The target was a DUF3617 domain-containing protein from Paracoccaceae: MIARAGLAMALMSGAAIAQTVQPSDFNGDWTAGDPSACVLFRDSENFAMRIENGVMQGLESSCDMRDPVPVRGMGALLFDMSCGGEGETWTYRALFMQDGPDHLILVQDGLAQTLSRCLNTQPSGAGTPSK

The starting antibody Fv, numbered sequentially along each chain, was: VH: QVQLKESGPGLVAPSQSLSITCTVSGFLIFNLRLHWVRQPPGKGLEWLGVILSHGKKKYNSALMSRVSISKDNSKSQVFLKMKSLQTDDTAMYYCARVRGSRETDDYTITYWGQGTSVTVSS VL: QAVVTQESALTTSPGETVTLTCRSSTGAITTSNHANWVQEKPDHLFTGLIGGSGTRLPGVPARFSGSLIGDKAALTITGAQTEDEAIYFCALITGKRIVFGGGTKLTVL

Every structure and every effect on binding described here was predicted by computer rather than measured.

We began with heavy R33N, and the predicted effect was negative. Arg33, in CDR-H1, had formed a salt bridge with the target's Glu60. With the shorter, uncharged asparagine there, the antibody could no longer be placed reliably, which suggested that this charge pair helped anchor it. The starting design remained our baseline.

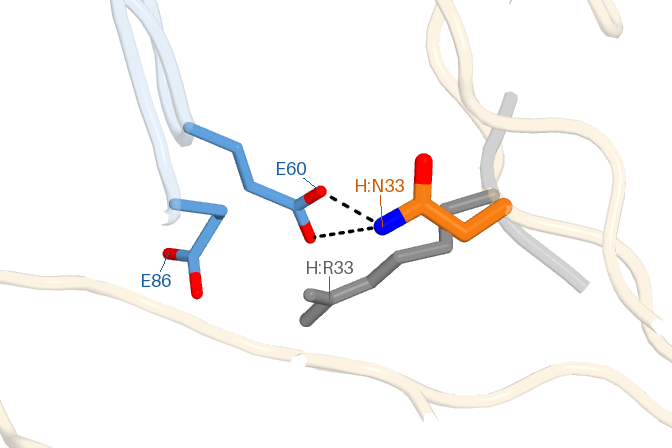
Heavy R33N near target Glu60 and Glu86, with the old side chain in gray, the new one in orange and target residues in blue. The close-ups each come from a single predicted structure, whose polar contacts are dashed; only those that persist from model to model count as bonds in the text.

The second step, heavy E103I+T104A, was expected neither to help nor to hurt. These CDR-H3 residues had only grazed the target's Gly127 and Ala126, and their replacements found no lasting partner. Heavy Arg33 picked up a contact with target Glu86, but the baseline stayed as it was.

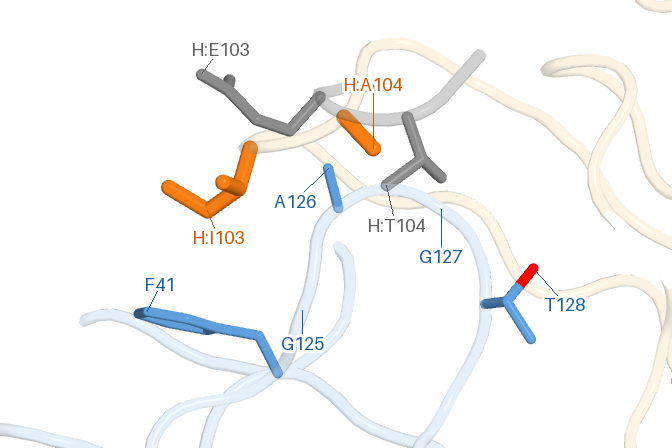
Heavy E103I+T104A beside target Phe41 and the stretch from Gly125 to Thr128.

Light K96N was predicted to stabilize the complex, and it became the baseline. In CDR-L3, the lysine had rested against target Glu86 and hydrogen-bonded to its backbone. Asparagine kept just the hydrogen bond, while heavy Ile29 gained a contact with target Gln113. A positive charge was apparently unnecessary here, though the contacts did not clearly explain the improvement.

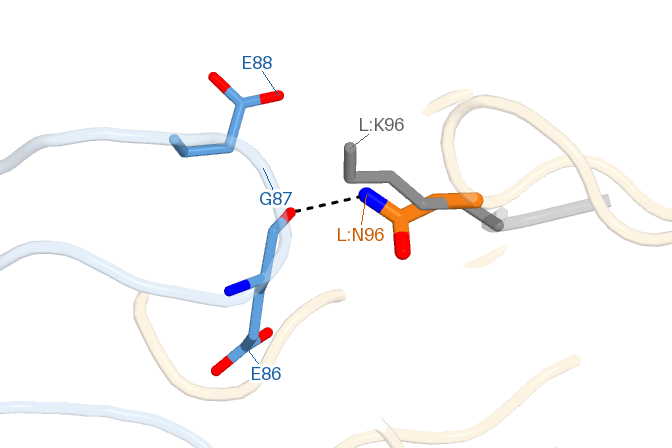
Light K96N with target Glu86, Gly87 and Glu88.

Next came heavy S53F, which was expected to hurt. Ser53, in CDR-H2, had hydrogen-bonded to target Glu86 through both backbone and side chain. Phenylalanine traded those bonds for packing against Glu86 and Trp90, and heavy Ile29 and Asn31 lost their contacts too. A small hydroxyl group probably suited this glutamate better than a bulky ring did, and we kept the serine.

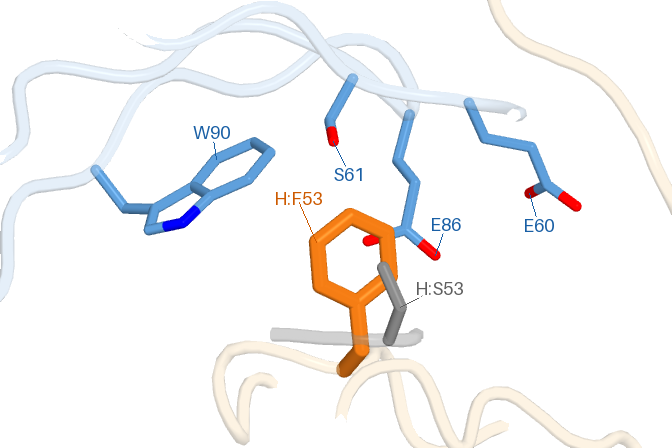
Heavy S53F among target Glu60, Ser61, Glu86 and Trp90.

With heavy F27W, the prediction was essentially unchanged. Phe27 of CDR-H1 had no consistent partner at this stage, whereas tryptophan reached the target's Asp43 and Ser44, and heavy Arg99 gained a hydrogen bond to the backbone of target Phe41. But heavy Leu28, Ile29 and Asn31 lost contacts with target Phe47, Gln113 and Leu59. Gains and losses seemed to cancel, and the baseline held.

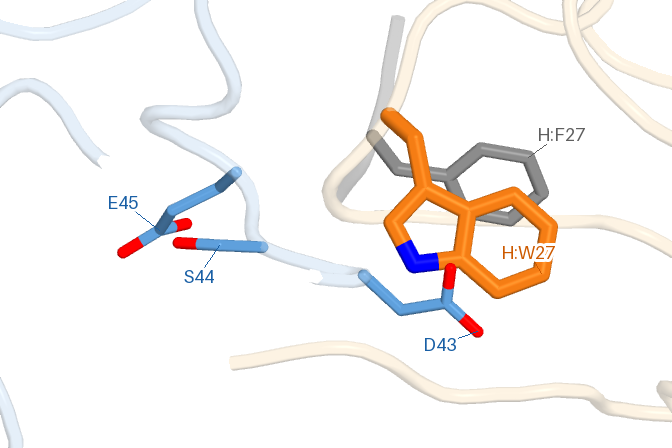
Heavy F27W next to target Asp43, Ser44 and Glu45.

For heavy R99K, the predicted effect was negative, even though the charge was conserved. In CDR-H3, the arginine had lain against target Asp43 and Leu59; lysine touched only Asp43. The antibody shifted, bringing heavy Asn31 to target Phe47 but costing heavy Ser53 its backbone hydrogen bond with target Glu86. Arginine's broad, flat guanidinium group may have mattered beyond its charge, and Arg99 stayed.

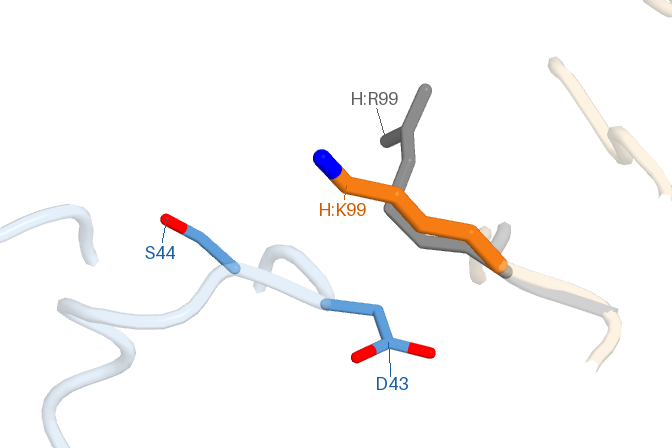
Heavy R99K near target Asp43 and Ser44, with the old binder laid onto the new pose.

In step seven, heavy R97M was predicted to destabilize the complex. Arg97, also in CDR-H3, had made salt bridges to both Asp43 and Glu60 of the target, and neutral methionine engaged neither. The antibody settled differently: heavy Arg99 and Gly100 bonded to Asp43, while CDR-H1 lost several contacts and gained one with target Met49. That rearrangement evidently could not replace a positive charge between two acids, so we kept Arg97.

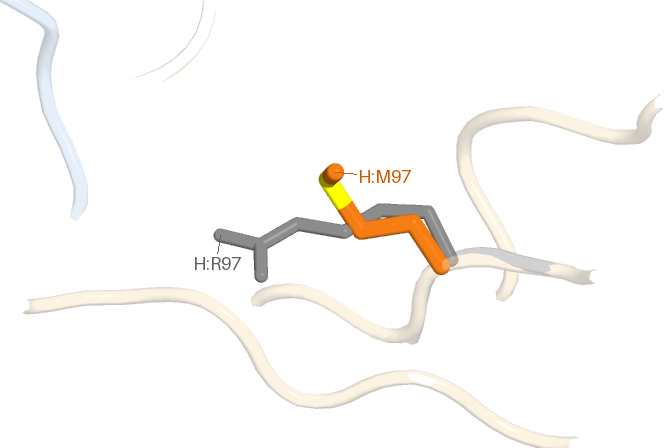
Heavy R97M, with the old binder laid onto the new pose and no target residue close enough to draw.

We then tried heavy R33Y+L52Y+Y111H with light N96E, a combination expected to hurt severely. Heavy Arg33 had paired with target Glu60, heavy Leu52 had sat against Glu86 and Glu88, heavy Tyr111 had touched Asp43, and light Asn96 had bonded to the Glu86 backbone. Afterward, no trustworthy binding arrangement emerged. Losing Arg33 was a plausible cause, given the first step, but so was placing a glutamate beside target Glu86. None of the four was retained.

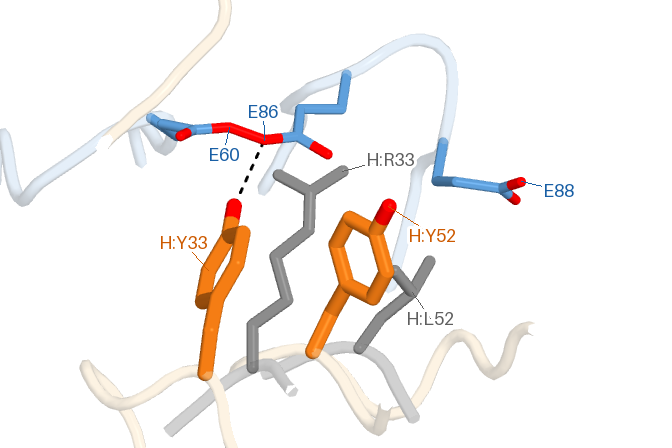
Heavy R33Y+L52Y with target Glu60, Glu86 and Glu88.

Heavy N31Y+G100S+R102W+Y107P was expected to help, and all four substitutions entered the baseline. Where Asn31 had touched target Leu59, tyrosine met the hydrophobic Phe47 and Met49 and hydrogen-bonded to Gln113. In CDR-H3, Ser100 preserved glycine's backbone bond to target Glu60, Trp102 reached target Pro129 where arginine had had no regular partner, and Pro107 gave up tyrosine's faint contacts with target Glu86 and Gly87.

The antibody also moved, so that heavy Phe27 now lay against target Ser44, Phe47 and Leu59, while heavy Leu28 and Ile29 lost contacts. Better aromatic coverage of this hydrophobic patch was a reasonable explanation, but no single substitution could be credited.

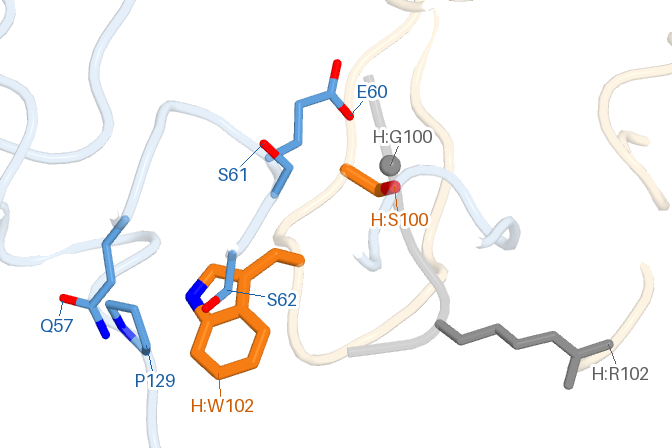
Heavy R102W+G100S with target Gln57, Glu60, Ser61, Ser62 and Pro129, the old binder laid onto the new pose.

The predicted effect of heavy F27Y+F30D+Y31W+S100Q was negative. Tyr27 kept target Leu59 but lost Asp43, Ser44 and Phe47. Asp30 still touched target Leu111 and bonded to Gln113, but lacked phenylalanine's contacts with Tyr92 and Gln108. Trp31 retained only target Met49, and Gln100 lost the backbone bond to target Glu60. The interface had thinned at every substituted position, so the blame could not be localized, and the baseline stood.

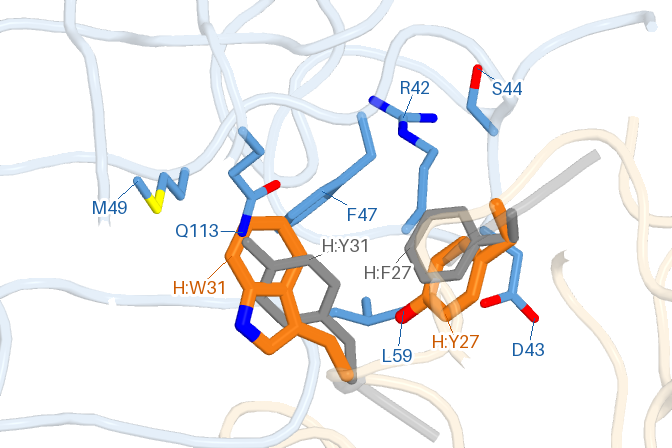
Heavy Y31W+F27Y facing target Arg42, Asp43, Ser44, Phe47, Met49, Leu59 and Gln113.

Step eleven was heavy F30Y alone, and it was predicted to stabilize the complex. Phenylalanine had nestled against the target's Tyr92, Gln108 and Leu111. Tyrosine let go of Tyr92 but held the other two, and it added hydrogen bonds to Gln108 and Asp109. This partly hydrophobic, partly polar site seemed to reward a ring with a hydroxyl at its tip. We carried Tyr30 forward.

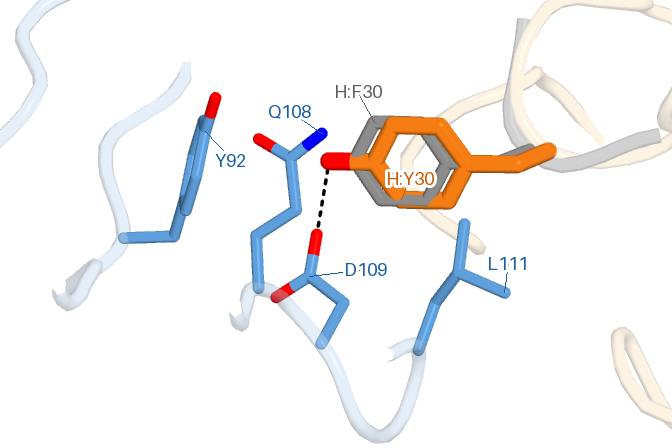
Heavy F30Y with target Tyr92, Gln108, Asp109 and Leu111.

Heavy H54V+S101A+D106Y, together with light S53K, was expected to hurt. Heavy His54 had spanned target Glu88 and Trp90, but the smaller valine reached only Trp90. Heavy Asp106 had formed a salt bridge with target Lys131, which tyrosine could not maintain. Heavy Ala101 merely brushed target Leu59, and light Lys53 lost serine's marginal contact with Lys131. Heavy Arg99 also slipped off target Leu59 and Glu60. Any of these losses might have contributed, and the set was dropped.

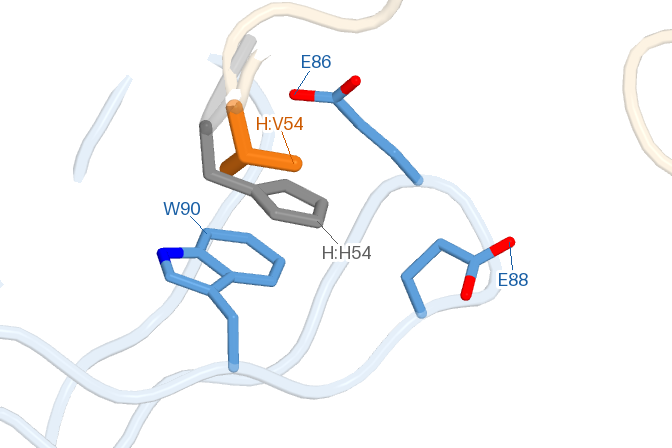
Heavy H54V beside target Glu86, Glu88 and Trp90.

Heavy L32Y was predicted to destabilize the complex. The CDR-H1 leucine had only skimmed target Leu59 and Glu86, whereas tyrosine pressed against Asp43 and Leu59 and hydrogen-bonded to Asp43. Heavy Arg33, Arg99 and Trp102 gained contacts as well. However, heavy Val2 and Phe27 lost their hold on Asp43, and Phe27 also left target Ser44. The larger ring may have displaced useful neighbors, although the contacts alone did not settle it. Leu32 remained.

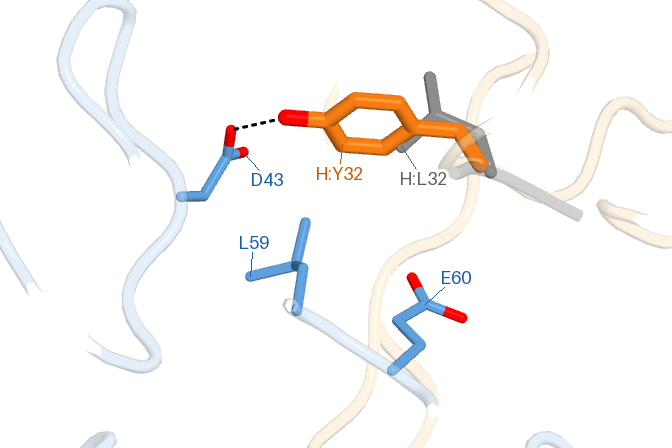
Heavy L32Y with target Asp43, Leu59 and Glu60.

For heavy G26F with light G95D, the predicted effect was positive, giving us a new baseline. Neither glycine had engaged the target consistently. Heavy Phe26 now leaned on target Glu45, extending the CDR-H1 footprint, while heavy Tyr31 gained a hydrogen bond to target Gln108 and heavy Trp102 a contact with Glu60. Light Asp95 sat near target Glu88, a pairing that should be repulsive. The added contacts may have outweighed that cost, but the two substitutions were never tested separately.

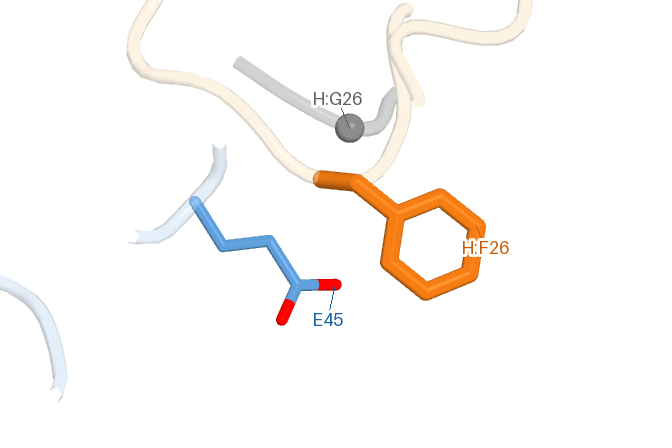
Heavy G26F next to target Glu45.

Heavy W102Y made no appreciable difference to the prediction. By now, tryptophan lay across the target's Phe41, Gln57, Glu60 and Ser62 and hydrogen-bonded to the backbone of Gly58 and Ser61. Tyrosine kept only Phe41 and Gln57, with a hydrogen bond to the latter. Either aromatic ring apparently served, despite tyrosine's smaller footprint, and the baseline kept Trp102.

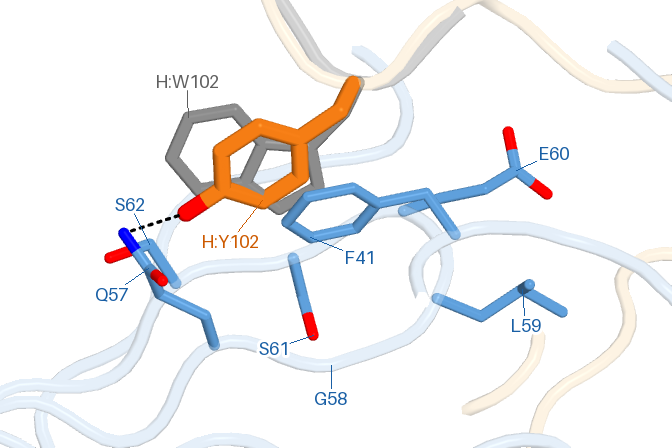
Heavy W102Y with target Phe41 and the stretch from Gln57 to Ser62.

Heavy S53D with light L57F was predicted to destabilize the complex greatly. Light position 57, in CDR-L2, had no sustained contact before or after. Heavy Asp53 kept the backbone bond to target Glu86, but it lost serine's side-chain bond and put a negative charge close to both Glu60 and Glu86. Contacts were also reshuffled in CDR-H1, where Tyr30 lost its bond to target Asp109. Repulsion was the likeliest explanation, though the light substitution could not be excluded. Neither was kept.

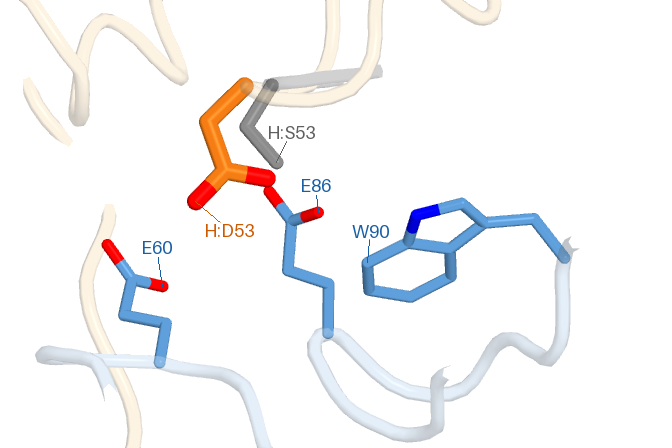
Heavy S53D among target Glu60, Glu86 and Trp90.

The best design was therefore the baseline from step fourteen, predicted to be far better than the start and to have a confidently modelled interface. It carried heavy G26F+F30Y+N31Y+G100S+R102W+Y107P and light G95D+K96N.

Its sequence was: VH: QVQLKESGPGLVAPSQSLSITCTVSFFLIYYLRLHWVRQPPGKGLEWLGVILSHGKKKYNSALMSRVSISKDNSKSQVFLKMKSLQTDDTAMYYCARVRSSWETDDPTITYWGQGTSVTVSS VL: QAVVTQESALTTSPGETVTLTCRSSTGAITTSNHANWVQEKPDHLFTGLIGGSGTRLPGVPARFSGSLIGDKAALTITGAQTEDEAIYFCALITDNRIVFGGGTKLTVL

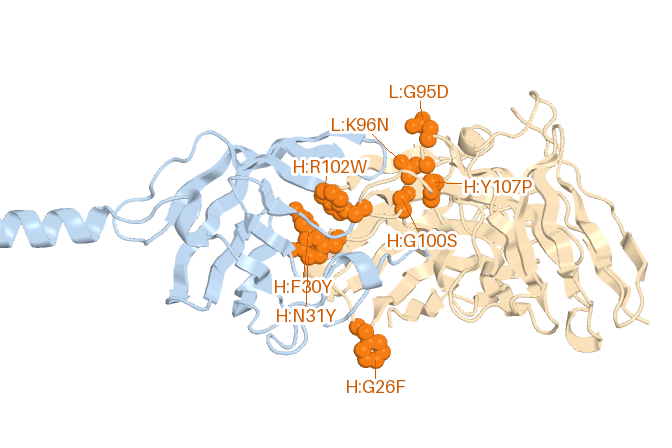
The whole final complex, with the target in pale blue, the binder in pale orange and the side chains that differ from the start as orange spheres.

So what did this target want? The predictions favored positive charges and hydrogen-bond donors facing its acidic residues: Asp43, Glu60, Glu86 and Glu88. Heavy Arg33, Arg97 and Arg99 covered the first two, and each fared worse when replaced alone. Heavy Ser53 and light Asn96 offered compact polar partners for Glu86. Heavy Lys56 and Lys58 paired with Glu88, although those lysines were never varied.

Beside these charges, the predictions favored aromatic rings. Heavy Phe27 and Tyr31 covered the target's Phe47, Met49 and Leu59, with Tyr31 also bonding to Gln108 and Gln113. Tyrosine at heavy 30 combined packing against target Leu111 with a hydrogen bond to Asp109, and either tryptophan or tyrosine suited heavy 102, near target Phe41 and Gln57.

They argued against removing those arginines, even for lysine at heavy 99, against bulky rings at heavy 32 or 53, and probably against an acid at heavy 53, close to the target's Glu60 and Glu86.